Mutations in an antibody Fv modelled against a DUF1840 domain-containing protein

Target, a DUF1840 domain-containing protein from Burkholderiaceae: MFTRVIEKEPIMLITFQSTASPDVVMLRDLAQYLLGLVGKRLGERGVIRRDELPGAIGRLEAAISEDVTAQAALEALHRSPGNQRESNHGLSQRAWPFLDMMREARKSDADIIWGL

Starting Fv, with heavy (HC) and light (LC) variable domains each numbered sequentially: VH: EVQLVESGGGLVQPGGSLRLSCAASGLTLSDYQMRWVRQAPGKGLEWVSLITSDGSTGYADSVKGRFIISRHNSKNILYLQMNSLRAEDTAVYFCARALGSGALGVWGQGTAVTVSA VL: DIQLTQSPSFLSASVGDRVTITCRASQGVRGFLAWYQQKPGRAPKLLIYAAAILQSGVPSRFSGSGSGTVFTLTISSLQPEDFATYYCQQNLKKTSTFGQGTKLEIK

Modelled complex:
Amino acid sequence: MFTRVIEKEPIMLITFQSTASPDVVMLRDLAQYLLGLVGKRLGERGVIRRDELPGAIGRLEAAISEDVTAQAALEALHRSPGNQRESNHGLSQRAWPFLDMMREARKSDADIIWGL
Amino acid sequence: EVQLVESGGGLVQPGGSLRLSCAASGLTLSDYQMRWVRQAPGKGLEWVSLITSDGSTGYADSVKGRFIISRHNSKNILYLQMNSLRAEDTAVYFCARALGSGALGVWGQGTAVTVSA
Amino acid sequence: DIQLTQSPSFLSASVGDRVTITCRASQGVRGFLAWYQQKPGRAPKLLIYAAAILQSGVPSRFSGSGSGTVFTLTISSLQPEDFATYYCQQNLKKTSTFGQGTKLEIK
Repeated sequence: MFTRVIEKEPIMLITFQSTASPDVVMLRDLAQYLLGLVGKRLGERGVIRRDELPGAIGRLEAAISEDVTAQAALEALHRSPGNQRESNHGLSQRAWPFLDMMREARKSDADIIWGL
Repeated sequence: EVQLVESGGGLVQPGGSLRLSCAASGLTLSDYQMRWVRQAPGKGLEWVSLITSDGSTGYADSVKGRFIISRHNSKNILYLQMNSLRAEDTAVYFCARALGSGALGVWGQGTAVTVSA
Repeated sequence: DIQLTQSPSFLSASVGDRVTITCRASQGVRGFLAWYQQKPGRAPKLLIYAAAILQSGVPSRFSGSGSGTVFTLTISSLQPEDFATYYCQQNLKKTSTFGQGTKLEIK
């Protein structure tokens, strides 16, 4: 009777869709974090409406800039051998597909939707 | 409050022309994708035309080459110029504002067009 | 063009019933499917967009589900004001199309 159900893996991926671009798929934790930055909750389903996109883009861009600034400041103040462990997976790199999707959606007056 | 009000419908003979207007209030038309949808008496809904915020247009095959969608930005009015009208163009014509998903969230009351000899 | 076929075309039901209307697309439309209610002499009213997202002001007894080619609209407990004609619409393509409609009448 060893049945460790891995029911988390199908629900751990979130697919964002827009008529303006191909689907963007990411882990649930990242999706929840990025949506939080732009003022949305993940929920079972949701939408970023076209009229919300300029604000959402601005908020995500600001968060990316703040993250880069913080990493650069830490590099300038505290140079150490362990400083390289997470630098190449910053918010900019992880958020880029979603930001690109939002920019394309804005150009095309399209919504971004998701749903489980 | 967002409102769309159509006008310009009426009785016209086959081969004739009409221009429908859709006056918008509570929104700037050029910020949104706008659509015309028609409904023949006793029939379902049929998409007719769209204009995007950047001015690109699209038409149903049944009206392509005969109907022209346009807008006047400073007057905030959407137009549908209907030429070479046919009996099968008889319908109530609605203008509507599309959401970014393409769903039509705001509708006007409709204006009736009858094409009959 | 993407054809949408609703079933049933006509439905007779009583207040309090659970009602399900199906919309089948000739091609996949991902999640870009909307549902409308229309009463005689009135403009359509948006109920559901993006397959399952409830439009603001629409009662929670309405729900949508599905993706790809098969979608459903469900009314969980039918009310007197729900007797109307219902239409689905695909929005994946700019040449958007509507289903033929489902007329819901009181039994």

All structures are computed, and every binding outcome is a prediction from a modelled interface rather than a measurement.

Variant 1. The short version for LC p.Gly31Thr/p.Ala52Arg: likely much worse binding. In the starting design, LC Gly31 grazes target Gln17 and Ile113, and LC Ala52 rests against target Arg45. The variant cannot be placed reliably on the target. Crowding at LC 31 or repulsion between the two arginines could be responsible, but the pair does not separate them.

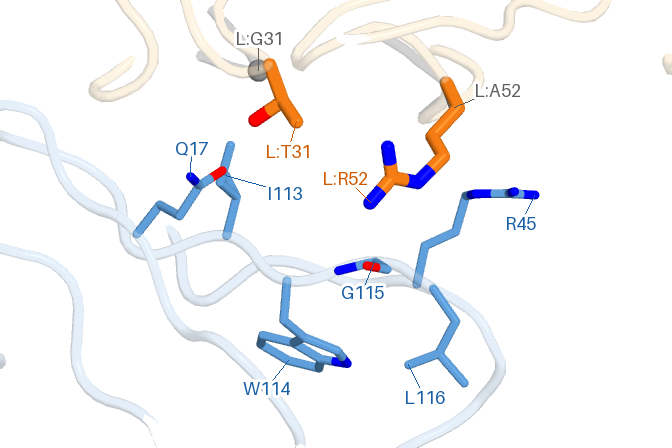
LC p.Gly31Thr/p.Ala52Arg laid onto the earlier pose near target Gln17, Arg45 and Ile113, with old side chains gray, new ones orange and target residues blue. Each close-up shows one of several predicted models, with close polar atoms joined by dashes; the text counts only contacts that most of the models share.

Variant 2. Relative to the running best, LC p.Phe32Tyr greatly weakens the predicted association. LC Phe32, in CDR-L1, lies against target Gln17, Ser18, Thr19 and Ile113, whereas tyrosine yields no dependable model of the complex. Only a hydroxyl is added, which suggests that the site lacks room or a hydrogen-bonding partner for it.

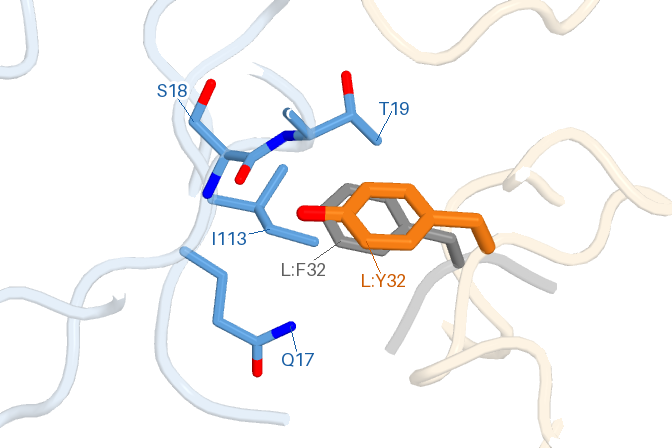
LC p.Phe32Tyr with target Gln17, Ser18, Thr19 and Ile113.

Variant 3. With LC p.Tyr49Asp/p.Ile53Thr, predicted binding comes out weaker than for the running best. Framework residue LC Tyr49 brushes target Val47, while aspartate makes no lasting contact. In CDR-L2, LC Thr53 trades the isoleucine's packing on target Gly46 and Val47 for a hydrogen bond to target Arg45. The backbone bond from HC Ser101 to target Asp111 also disappears. One new polar contact apparently does not repay these losses.

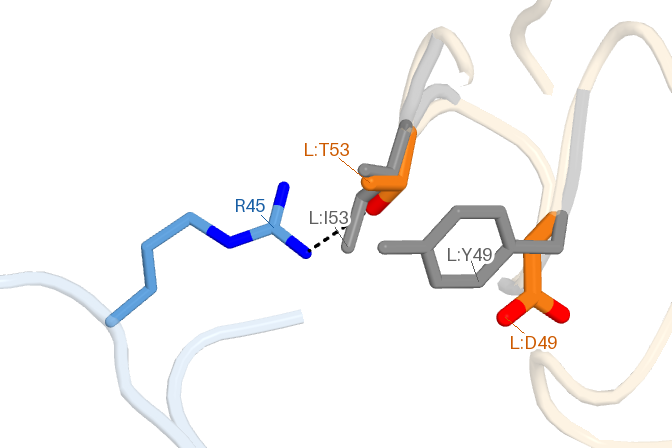
LC p.Tyr49Asp/p.Ile53Thr with target Arg45, the old binder laid onto the new pose.

Variant 4. The short version for LC p.Arg30Asn/p.Ala52Ser: likely far worse binding. LC Arg30 forms a salt bridge with target Asp23 and hydrogen-bonds to the backbone of target Ser18, and LC Ala52 meets target Arg45. No credible pose remains after the change. Asparagine has neither arginine's charge nor its reach, a plausible cause, although the serine may contribute.

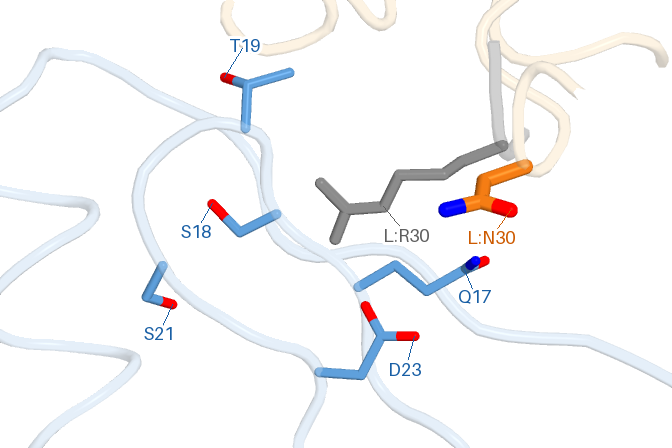
LC p.Arg30Asn with target Gln17, Ser18, Thr19, Ser21 and Asp23.

Variant 5. Relative to the running best, HC p.Ser101Phe sharply weakens the modelled association. HC Ser101 and neighbouring HC Gly100, in CDR-H3, hydrogen-bond through their backbones to target Asp111, a strand residue. With phenylalanine, the Fv finds no convincing placement. Such bonds require close approach, which a bulky ring probably obstructs.

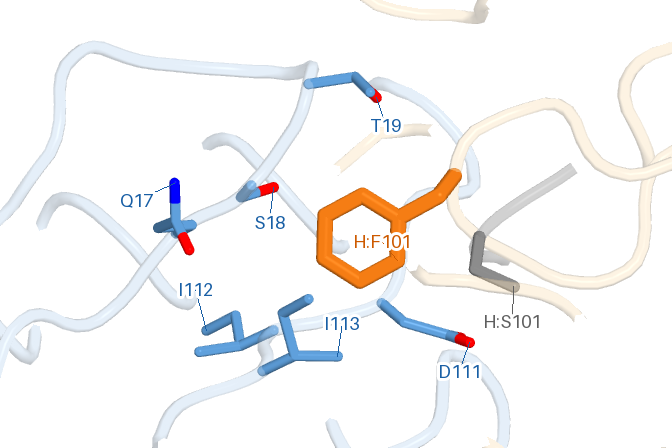
HC p.Ser101Phe with target Thr19, Asp111, Ile112 and Ile113.

Variant 6. With LC p.Ile53Leu, predicted binding comes out stronger than for the running best. Leucine keeps the isoleucine's contacts with target Gly46 and Val47 and also reaches target Arg45. The two side chains are equally large and nonpolar, so the gain probably reflects shape, with leucine's more distant branch fitting this surface better. The mutation is carried forward.

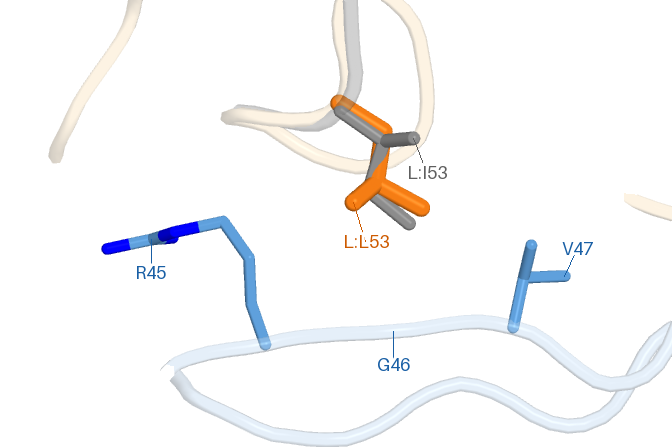
LC p.Ile53Leu with target Arg45, Gly46 and Val47.

Variant 7. The short version for LC p.Arg30Gln/p.Phe32Leu: likely much poorer binding. In the running best, LC Arg30 bonds to the backbone of target Ser21 as well as Ser18 and still pairs with target Asp23, while LC Phe32 covers the patch from target Gln17 to Thr19 and Ile113. The variant's position on the target is unresolved. It gives up both a charge and an aromatic face, and either loss could matter.

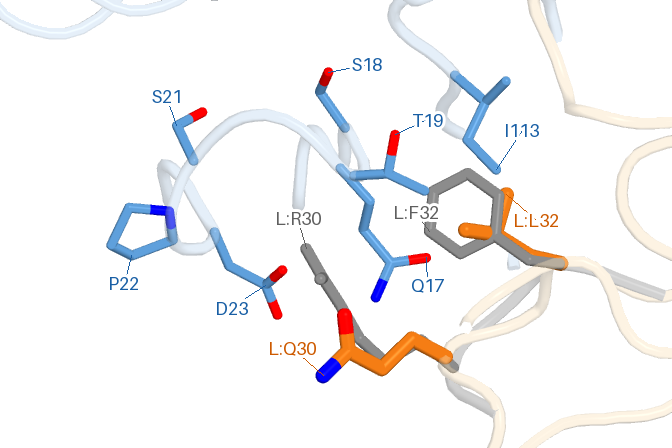
LC p.Arg30Gln/p.Phe32Leu laid onto the earlier pose near target Gln17, Ser18, Thr19, Ser21, Asp23 and Ile113.

Variant 8. Relative to the running best, LC p.Arg30Asn/p.Leu53Asp severely weakens the predicted association. The mutations remove the arginine that grips target Ser18, Ser21 and Asp23 and the leucine lying across target Arg45, Gly46 and Val47. No trustworthy complex emerges. Aspartate might in principle pair with target Arg45, but it is a poor chemical match for the nonpolar surface alongside.

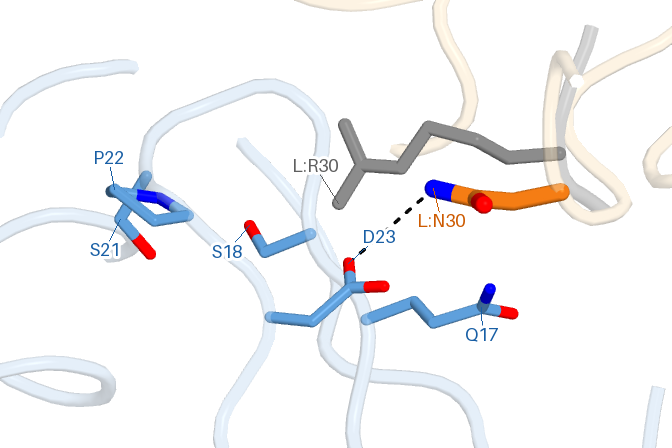
LC p.Arg30Asn with target Gln17, Ser18, Ser21, Pro22 and Asp23.

Variant 9. With HC p.Asp31Asn/LC p.Arg30Ile, modelled binding comes out far weaker than for the running best. HC Asp31, in CDR-H1, bonds through its backbone to Arg50 in a target helix. Asparagine could keep that bond, though it drops a negative charge near the arginine. Isoleucine at LC 30 can supply neither the salt bridge nor the side-chain hydrogen bonds, making it the likelier reason that no reliable pose is found.

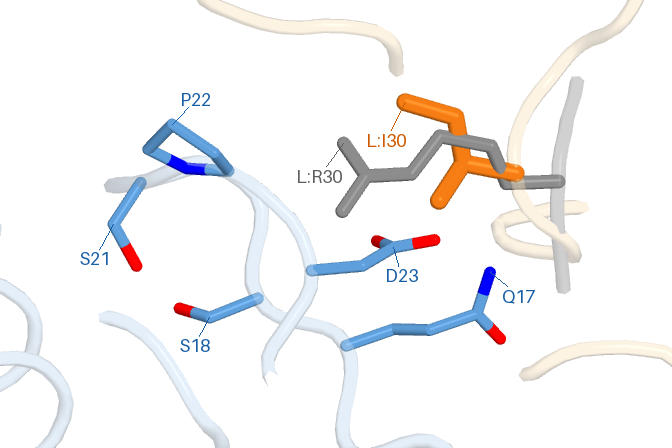
LC p.Arg30Ile with target Gln17, Ser18, Ser21, Pro22 and Asp23.

Variant 10. The short version for HC p.Ser53Lys/LC p.Ala52Gly: likely better binding. In CDR-H2, the hydrogen bond from HC Ser53 to target Asp109 gives way to lysine resting against that residue, with its positive charge close to that of target Arg50. LC Gly52 retains only a trace of the alanine's contact with target Arg45. These contacts do not explain the gain, and neither mutation can be credited alone. Both enter the running best.

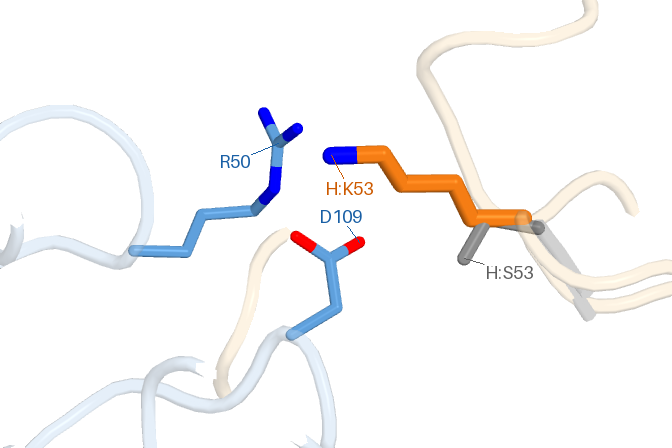
HC p.Ser53Lys with target Arg50 and Asp109.

Variant 11. Relative to the running best, LC p.Phe32Met weakens the predicted association. Methionine touches the same target residues as phenylalanine: Gln17, Ser18, Thr19 and Ile113. However, a backbone hydrogen bond from LC Gly31 to target Gln17, present in the running best, is lost. A rigid, flat ring may seat this loop better than a flexible chain does.

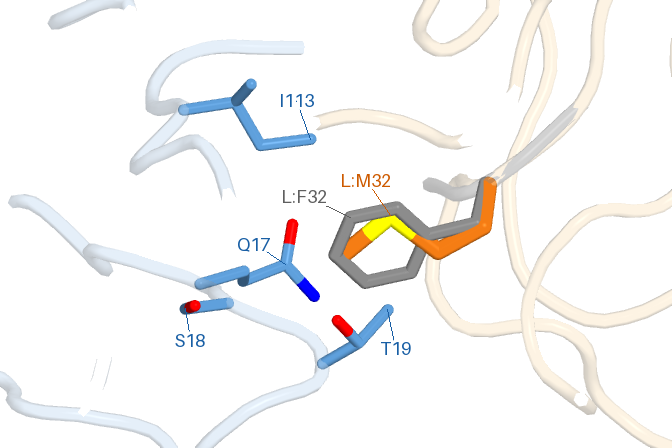
LC p.Phe32Met with target Gln17, Ser18, Thr19 and Ile113.

Variant 12. With LC p.Arg30Thr/p.Gly31Asp, predicted binding comes out much weaker than for the running best. Beforehand, LC Arg30 engages target Ser18, Ser21 and Asp23, and the LC Gly31 backbone bonds to target Gln17. Afterwards, the binding mode is uncertain. The pair shortens the side chain that reaches target Asp23 and turns this stretch from positive to negative, which probably suits the acidic target loop poorly.

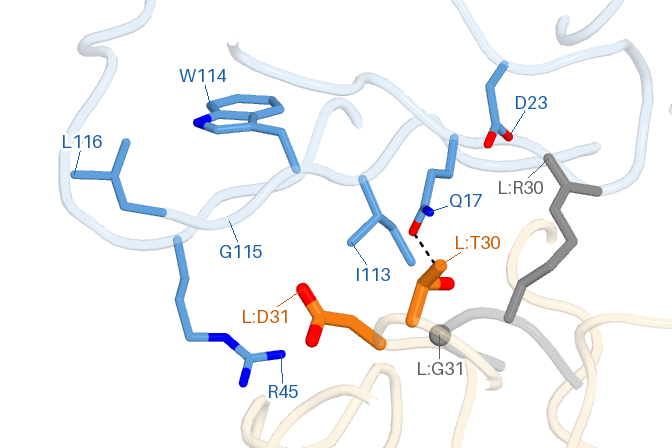
LC p.Arg30Thr/p.Gly31Asp with target Gln17, Asp23, Arg45 and Ile113.

Variant 13. The short version for HC p.Tyr32Asn/LC p.Gly31Ala: likely little or no change in binding. HC Asn32 replaces the tyrosine's packing against target Arg50 with a hydrogen bond to it. LC Ala31 loses the glycine's backbone bond to target Gln17 and only skims target Gln17, Ile113 and Leu116. Both mutations may be tolerated, or their effects may cancel. Neither is carried forward.

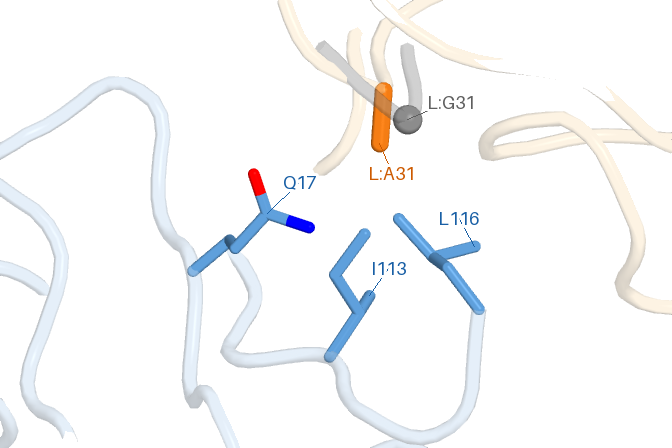
LC p.Gly31Ala with target Gln17, Ile113 and Leu116.

Variant 14. Relative to the running best, LC p.Gly52Val leaves the predicted association essentially unaltered. Where glycine hardly meets target Arg45, valine bonds to it through its own backbone and nestles against target Arg45 and Leu116. The added contacts bring no evident benefit, suggesting that this position contributes little. Glycine stays.

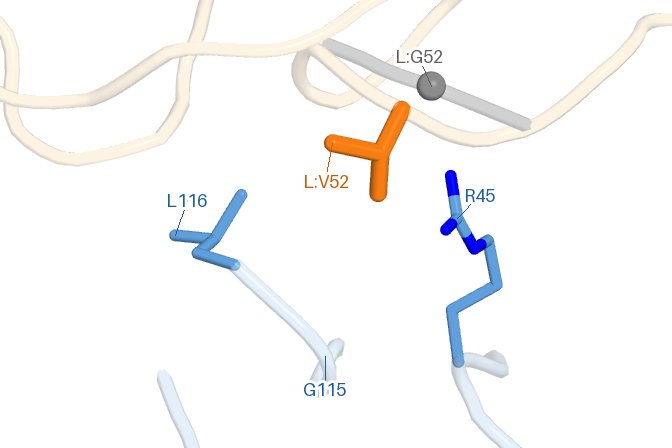
LC p.Gly52Val with target Arg45, Gly115 and Leu116.

Variant 15. With LC p.Leu92Ser/p.Thr95Pro, predicted binding comes out stronger than for the running best. Both positions are in CDR-L3. LC Leu92 has only marginal contact with target Thr19, which serine gives up, and neither threonine nor proline at LC 95 touches the target consistently. Direct contacts therefore offer no explanation, although proline could stiffen the loop. Both mutations are kept.

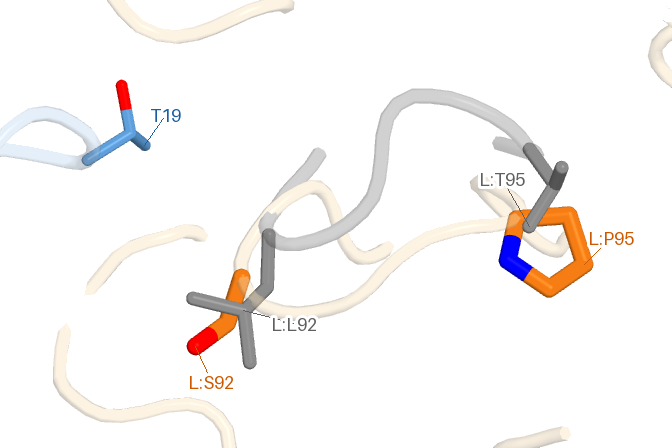
LC p.Leu92Ser/p.Thr95Pro with target Thr19.

Variant 15 is the best design overall, carrying HC p.Ser53Lys and LC p.Ala52Gly/p.Ile53Leu/p.Leu92Ser/p.Thr95Pro. Its interface is modelled with confidence, and it is predicted to bind far better than the starting Fv.

Final sequence: VH: EVQLVESGGGLVQPGGSLRLSCAASGLTLSDYQMRWVRQAPGKGLEWVSLITKDGSTGYADSVKGRFIISRHNSKNILYLQMNSLRAEDTAVYFCARALGSGALGVWGQGTAVTVSA VL: DIQLTQSPSFLSASVGDRVTITCRASQGVRGFLAWYQQKPGRAPKLLIYAAGLLQSGVPSRFSGSGSGTVFTLTISSLQPEDFATYYCQQNSKKPSTFGQGTKLEIK

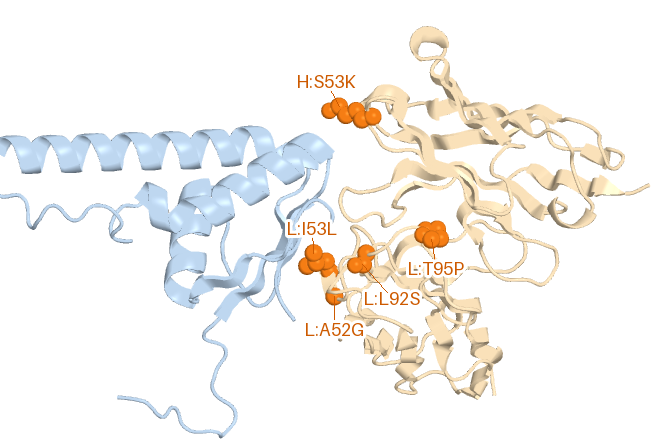
The whole final complex, with the target pale blue, the binder pale orange and side chains that differ from the start as orange spheres.

Against this target, the predictions favor an intact CDR-L1. LC 30 appears to need arginine's length and charge to reach target Asp23 and the backbone of target Ser18 and Ser21. Every variant replacing it fares far worse, though each also carries a second mutation. LC 32 favors phenylalanine over tyrosine or methionine against target Gln17, Ser18, Thr19 and Ile113. LC 31 is safest as glycine, with alanine possibly tolerated.

In CDR-L2, the predictions favor nonpolar contact, with LC Ala50 against target Ile113 and leucine at LC 53 across target Arg45, Gly46 and Val47. LC 52 accepts glycine, alanine or valine. On the heavy chain, HC Gly100 and Ser101 hold target Asp111 through their backbones, and HC Asp31 and Tyr32 meet target Arg50. HC Lys53 with LC Gly52, and LC Ser92 with Pro95, are supported only as pairs. The changes to avoid are removing LC Arg30, altering the LC Phe32 ring, adding bulk at HC 101, and making LC 49 and 53 short and polar together.